The starting design is an 86-residue helical minibinder against a four helix bundle protein from Deltaproteobacteria bacterium RBG_16_71_12. All structures and binding effects described here are computed, and none has been measured.

Target sequence: MHHDDTRIYTKSLDLLSLCGDVIERMPPAYAFLSDQLRRASSSVTLNFSEGCGRTSKADRARFFMMARGSAKEVAAILDVGHRFRIVRDDERERGRDLCDHLAAMLYRFH

Starting binder: LEEIIREFRDNPDDVIDVLAEIMFELFQNRPLSAPAAQQLISALIALVMAENNGDDEDELIEKLEDLLDLLEEVIDDDDDDDDDDD

Folding the sequences together gives this model.
């Protein structure tokens, strides 16, 4: 119920899907970058969902800010991958847009 | 290298671009061990994230020095860690 009502959850799943596509195309030589991307992108959704399950406002805010930090980390990883020419221009652009929106919404609702 | 740190203070984005280019060429031209590649990539991500977040100059330089130390070990040879283990 709550997850269906939030744009944050939908945006975080869109980010997960984009990062999954990027990870699938990464050469094996960059497995460590793909590992970091997988961890950071899933942390956005997982920390947001954990915050939604908390009854304490302070706990909820803490998890939302962790999700926000993970979104900023995803943006940095996509920037690095783009500099390594393994993340396409369109993937970097869309990923940045999703991360910026997620960071703003997570800050607003923490 | 003090010269690189001085340039970083003047224009951090330019230095980060150069270091990323060096790392890109390393990954294309040399077989790196899995731990070495992981350390280099993690250090670059940390530096980029710290700059994007507006962290203090001292924090940025510390992360730059970590990355430079790792690059020196991988590139090797001139004045690194006593040439042990090869």
């Amino acid at each position: 119920m709550h997850h269906d009502d939030t744009r944050i959850y939908t945006k975080s799943l869109d980010l997960l899907s984009l990062c999954g596509d990027v990870i699938e195309r990464m050469p094996p030589a960059y497995a460590f970058l793909s590992d970091q991307l997988r961890r950071a992108s899933s942390s956005v959704t997982l920390n947001f969902s954990e915050g939604c399950g908390r009854t304490s406002k302070a706990d909820r805010a803490r998890f939302f800010m962790m999700a926000r930090g993970s979104a900023k980390e995803v943006a940095a990883i996509l920037d690095v991958g783009h500099r390594f020419r393994i993340v396409r221009d369109d993937e970097r652009e869309r990923g940045r847009d999703l991360c910026d929106h997620l960071a703003a919404m997570l800050y607003r609702f923490h | 290298l003090e010269e690189i740190i001085r340039e970083f203070r003047d224009n951090p984005d330019d230095v980060i671009d150069v270091l990323a280019e060096i790392m890109f060429e390393l990954f294309q031209n040399r077989p790196l061990s899995a731990p070495a590649a992981q350390q280099l990539i993690s250090a670059l991500i940390a530096l980029v994230m710290a700059e994007n977040n507006g962290d203090d100059e001292d924090e940025l330089i510390e992360k730059l020095e970590d990355l430079l130390d790792l690059l020196e070990e991988v590139i090797d040879d001139d004045d690194d860690d006593d040439d042990d283990d090869d």

The binder sits on the target with its second and third helices. On helix 2, Ile16, Ala20, Met23, Phe24 and Phe27 cover target Arg83, Phe84 and Arg85. Binder Asp17 and Glu21 form salt bridges with those two arginines, and Gln28 hydrogen-bonds to target Tyr30. On helix 3, Ala37 and Ile41 meet target Phe32, while binder Leu44, Ile45, Val48 and Met49 lie along the target helix running from Lys72 to Phe84. This design is the first reference, meaning the best so far, on which each trial is built and judged.

## Trial 1: L44W

With L44W, predicted binding is weaker. Binder Leu44, on helix 3, rests against target Val80 and Phe84. The tryptophan variant cannot be placed reliably, so its contacts are unknown, but an indole may be too large for that space.

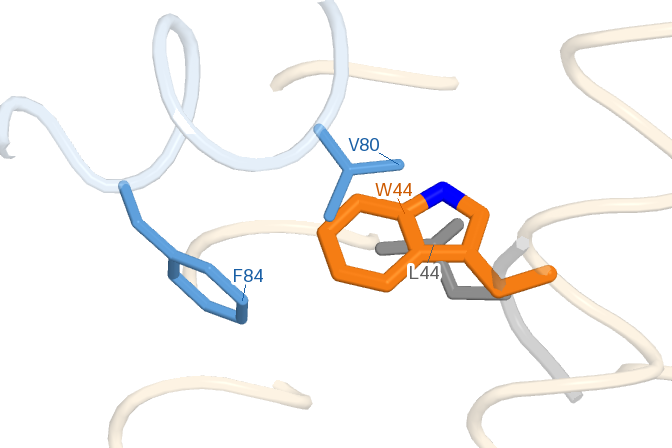
L44W beside target Val80 and Phe84, with the old side chain gray, the new one orange and target residues blue. Each close-up shows one of several predicted models, with close polar atoms joined by dashes; the text counts only contacts that most of the models share.

## Trial 2: L44P

L44P is strongly disfavored by the calculation, and again no dependable binding mode emerges. Proline lacks a backbone NH, so it probably disrupts helix 3 as well as giving up leucine's reach toward target Val80 and Phe84.

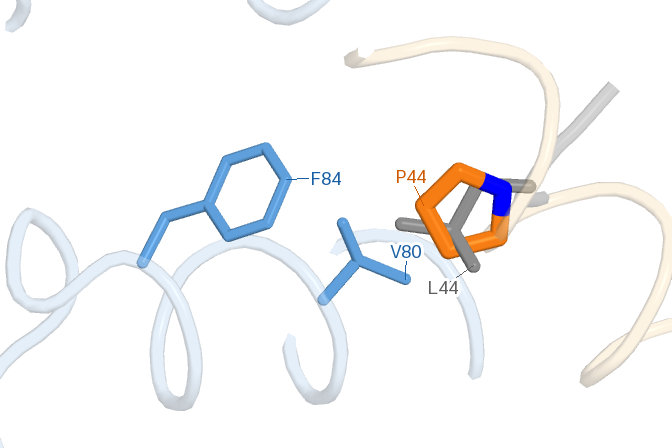
L44P with target Val80 and Phe84.

## Trial 3: I41R

Computed binding drops sharply with I41R. Binder Ile41 normally lies against the ring of target Phe32, and the arginine variant has no trustworthy placement. A long, charged side chain is likely costly to bury at this nonpolar spot.

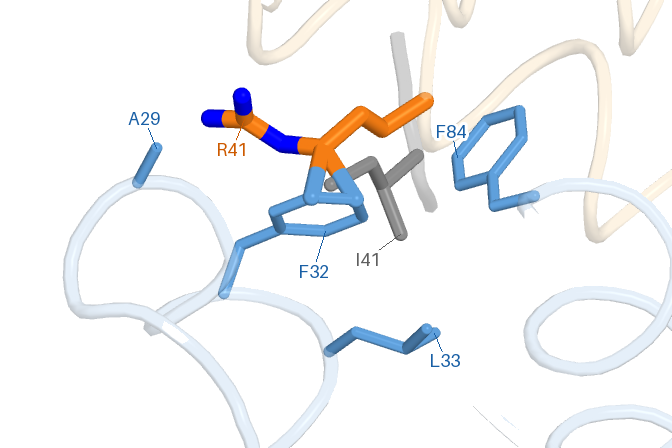
I41R among target Ala29, Phe32, Leu33 and Phe84.

## Trial 4: F27Q

F27Q leaves predicted binding about the same. Binder Phe27, on helix 2, leans on target Phe84, whereas glutamine only grazes Ala29 and Tyr30 in a target loop. The ring therefore seems dispensable, though the mutation is not kept.

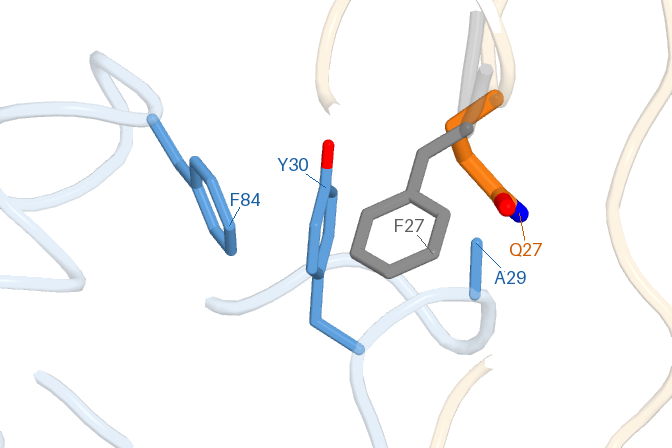
F27Q near target Ala29, Tyr30 and Phe84.

## Trial 5: I45A/M49Y

The modelled interface deteriorates badly with I45A/M49Y. In the reference, binder Ile45 contacts target Ile77, and binder Met49 spans target Lys72, Glu73 and Ala76. The variant's placement is uncertain. Alanine removes hydrophobic surface and tyrosine adds a rigid ring, but this trial cannot separate their effects.

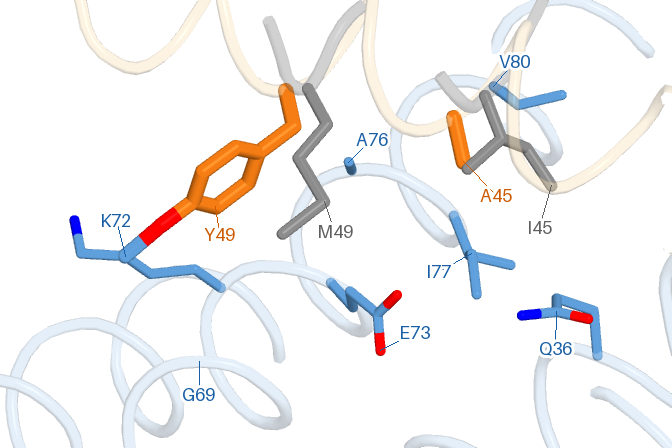
I45A/M49Y with target residues including Lys72, Glu73, Ala76 and Ile77.

## Trial 6: I16L

I16L makes no real difference to computed binding. Either side chain on helix 2 rests against target Arg83, and their equal size and similar hydrophobicity probably make them interchangeable here. The reference keeps isoleucine.

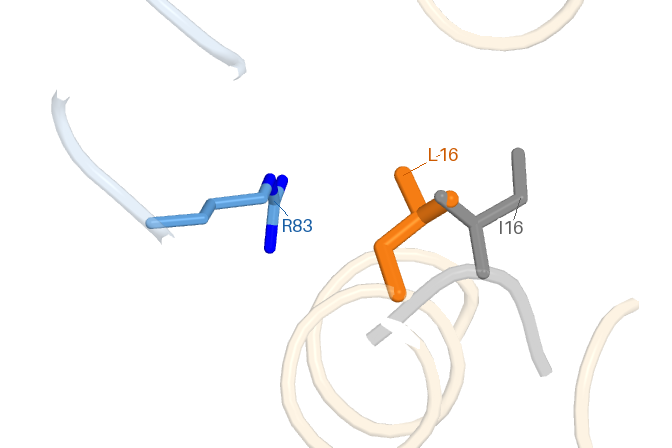
I16L next to target Arg83.

## Trial 7: M49F

Predicted binding is stronger with M49F, which becomes the reference. Phenylalanine touches the same target residues as methionine, Lys72, Glu73 and Ala76, while binder Ala37 loses its contact with target Phe32. A broad, rigid ring plausibly covers the alanine and the carbon stems of the two charged residues better than a flexible chain does.

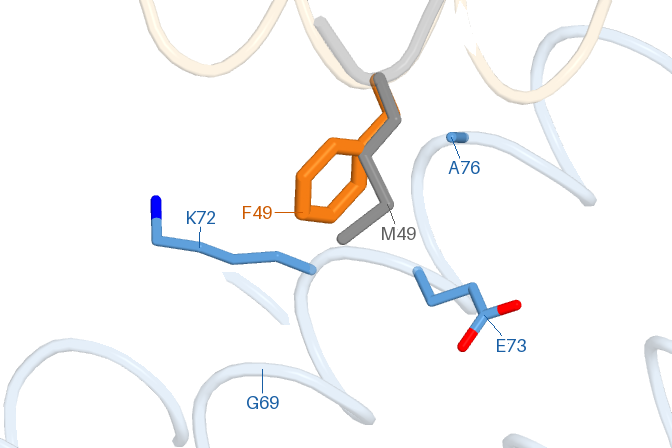
M49F with target Gly69, Lys72, Glu73 and Ala76.

## Trial 8: V48L

V48L sends computed binding down steeply. In the reference, binder Val48 fits against target Ala76, Asp79 and Val80, of which leucine retains only Ala76. The binder also loses Ile16's contact with target Arg83, Phe49's with target Ala76, and Asn52's hydrogen bond to target Asp79. Such widespread losses suggest that the longer side chain props the helices apart.

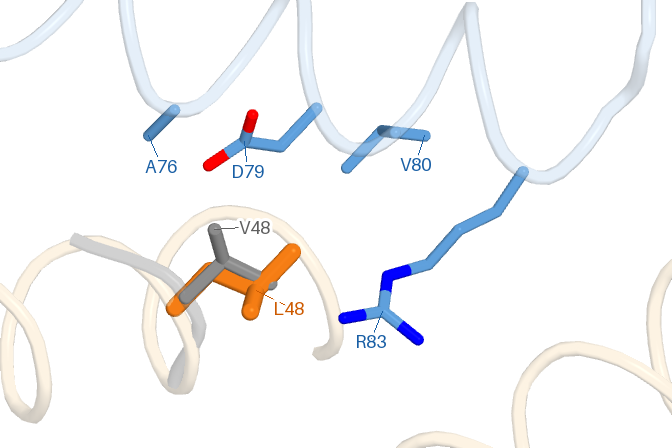
V48L facing target Ala76, Asp79, Val80 and Arg83.

## Trial 9: I41F/N53H

I41F/N53H makes predicted binding much weaker. Binder Phe41 keeps isoleucine's contacts with target Phe32 and Leu33 and adds Tyr30, Val80 and Phe84, but binder Phe27 comes away from that Phe84. Binder His53 still touches target Lys72, without the hydrogen bond asparagine made. Crowding, the missing bond or both could be responsible. Touching more residues need not mean fitting better.

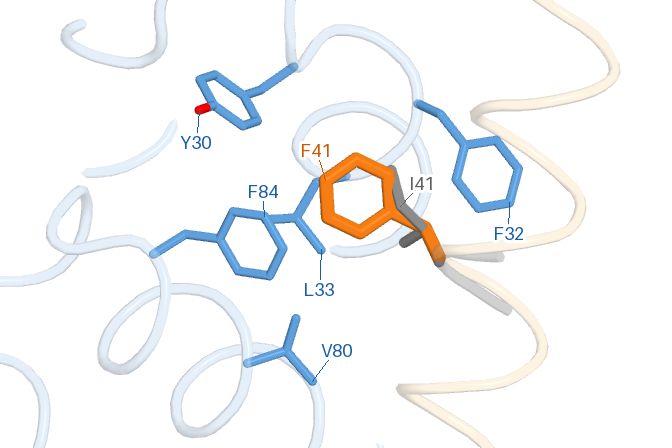
I41F among target Tyr30, Phe32, Leu33, Val80 and Phe84.

## Trial 10: D17N

The calculation disfavors D17N. The salt bridge from binder Asp17 to target Arg83 becomes a hydrogen bond, and binder Val48 loses touch with target Asp79. Because asparagine is nearly the same shape as aspartate, the negative charge appears to be what counts.

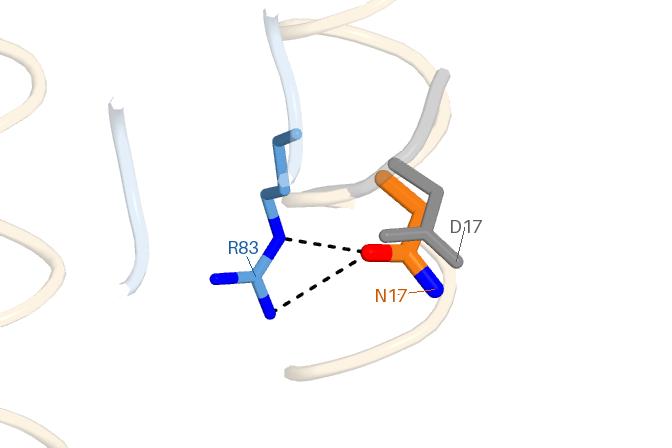
D17N opposite target Arg83.

## Trial 11: D17E/A20P

With D17E/A20P, computed binding falls a long way. Binder Asp17 and Ala20 both engage target Arg83 in the reference, and the variant finds no convincing arrangement. Glutamate preserves the charge, so a proline within helix 2 is the likelier cause, although neither mutation is tested alone.

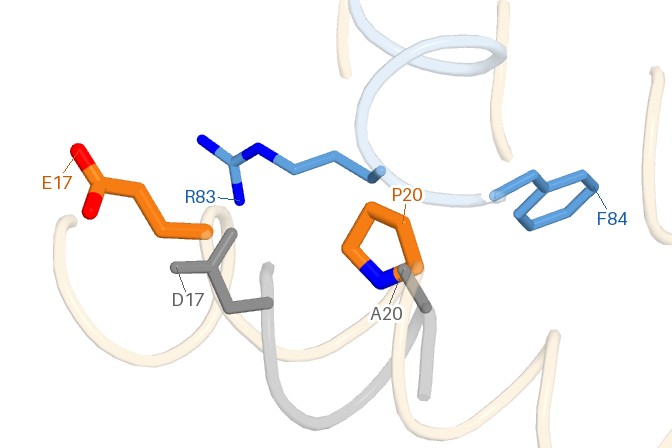
D17E/A20P with target Arg83 and Phe84.

## Trial 12: A20T

The modelled interface deteriorates severely with A20T. Threonine keeps alanine's contact with target Arg83 and also reaches target Phe84, while binder Val48 parts from target Asp79. A branched, polar side chain may fit poorly at such close quarters, and it is also a weaker helix former.

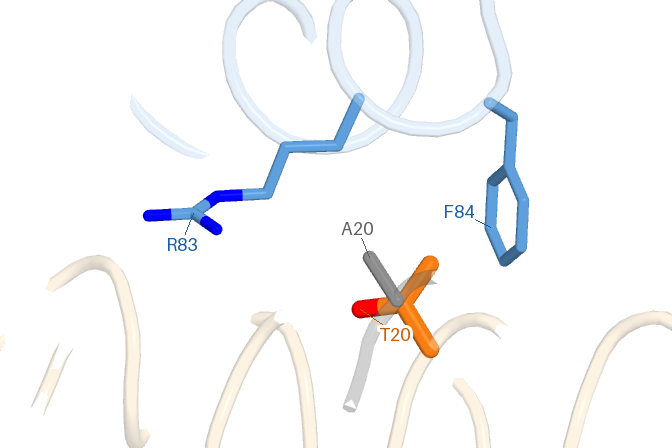
A20T beside target Arg83 and Phe84.

## Trial 13: I16W

I16W is heavily disfavored by the calculation. Tryptophan reaches target Phe84 as well as Arg83, and the binder shifts. Its Ala20 trades target Arg83 for Phe84, and its Met23 and Phe27 pick up target Phe32. Binder Asp17 loses its salt bridge, and binder Phe24 leaves target Phe84. Since leucine is tolerated here, bulk is the probable problem.

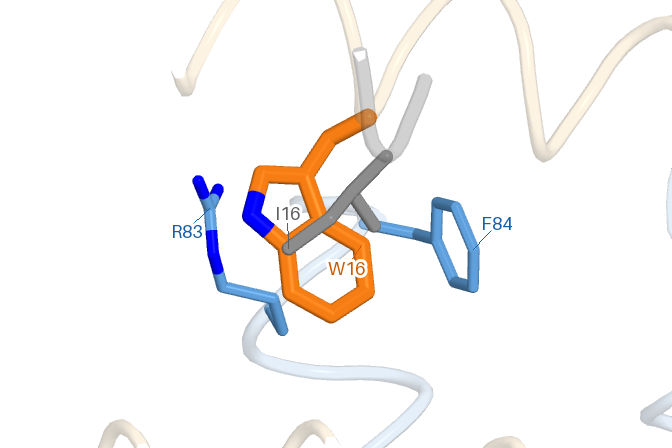
I16W with target Arg83 and Phe84, the old binder overlaid on the new pose.

## Trial 14: F24R

Computed binding goes up with F24R, which joins M49F in the reference. Going into this trial, binder Phe24 touches only target Phe84. Arginine keeps that contact and also lies along target Arg85, bringing two positive charges close. Arginines can stack, and nearby binder Glu21 may soften the repulsion, but the contacts do not fully explain the gain.

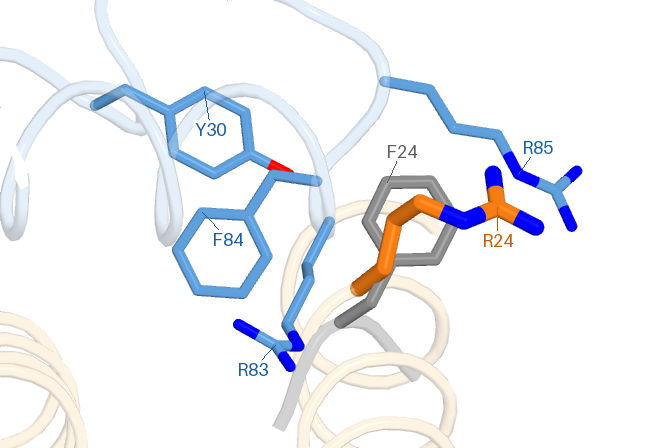
F24R near target Tyr30, Arg83, Phe84 and Arg85.

## Trial 15: F49Y/N53Y

Predicted binding is essentially unchanged by F49Y/N53Y, so the reference stands. Binder Tyr49 covers target Lys72, Glu73 and Ala76 as phenylalanine does, while binder Tyr53 rests on Lys72 without asparagine's hydrogen bond. Elsewhere, target Arg83 gains a backbone hydrogen bond with binder Asp13 and a salt bridge with binder Glu51. The gains and the loss may cancel.

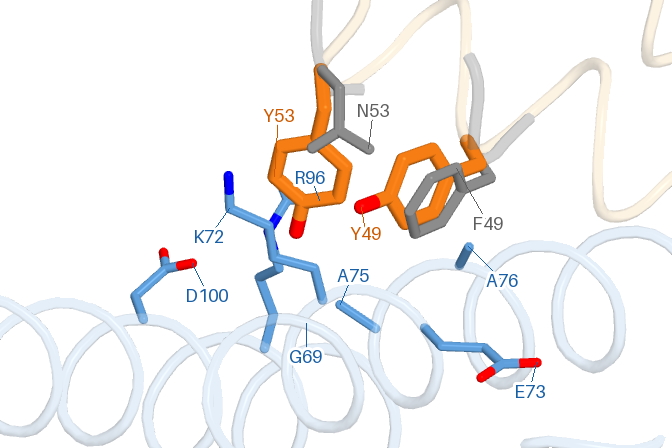
F49Y/N53Y with target residues including Lys72, Glu73 and Ala76.

## Trial 16: D14A/F27I

The modelled interface improves with D14A/F27I, and both are kept. Binder Phe27 touches target Tyr30 and Phe84 in the reference, and isoleucine adds target Ala29, perhaps fitting the loop more snugly. Binder position 14 has no consistent target contact before or after, yet alanine could stabilize helix 2, so neither mutation can take sole credit.

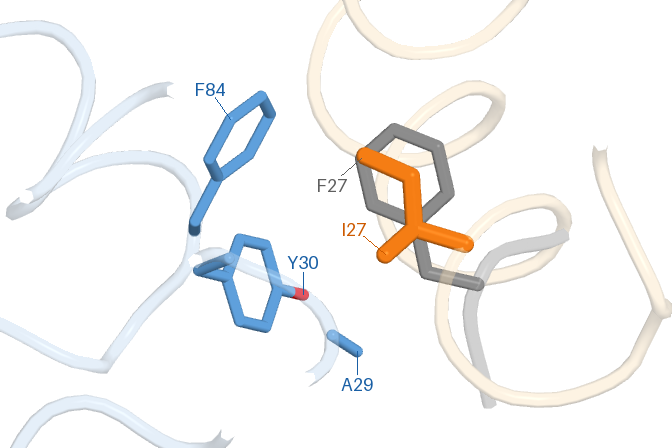
F27I with target Ala29, Tyr30 and Phe84.

## The final design and what the target wants

The best design carries D14A/F24R/F27I/M49F. Its predicted binding is far stronger than the starting design's, and its interface is modelled with confidence.

Final binder: LEEIIREFRDNPDAVIDVLAEIMRELIQNRPLSAPAAQQLISALIALVFAENNGDDEDELIEKLEDLLDLLEEVIDDDDDDDDDDD

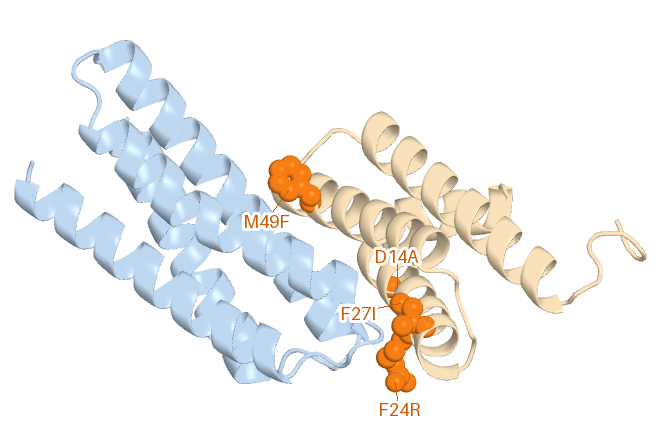
The final complex, with the target pale blue, the binder pale orange and the D14A/F24R/F27I/M49F side chains as orange spheres.

The predictions favor a closely fitted hydrophobic center. On binder helix 3, that means aliphatic Ile41, Leu44, Val48 and probably Ile45 against target Phe32, Leu33, Ala76, Ile77, Val80 and Phe84. An aromatic ring suits binder position 49, with binder Asn52 and Asn53 hydrogen-bonding to target Asp79 and Lys72 beside it.

On helix 2, the calculation prefers a medium aliphatic residue at 16, a negative charge at 17 and a small alanine at 20, all around target Arg83. It also favors arginine at binder position 24, and isoleucine at 27 together with alanine at 14. Binder Asp13 and Glu21 add salt bridges to target Arg83 and Arg85, though neither is tested by mutation.

The predictions argue against proline in either helix, arginine at binder position 41, neutralizing 17, and extra bulk at 16, 20, 44 or 48, the last of which does not appear to tolerate even the step from valine to leucine.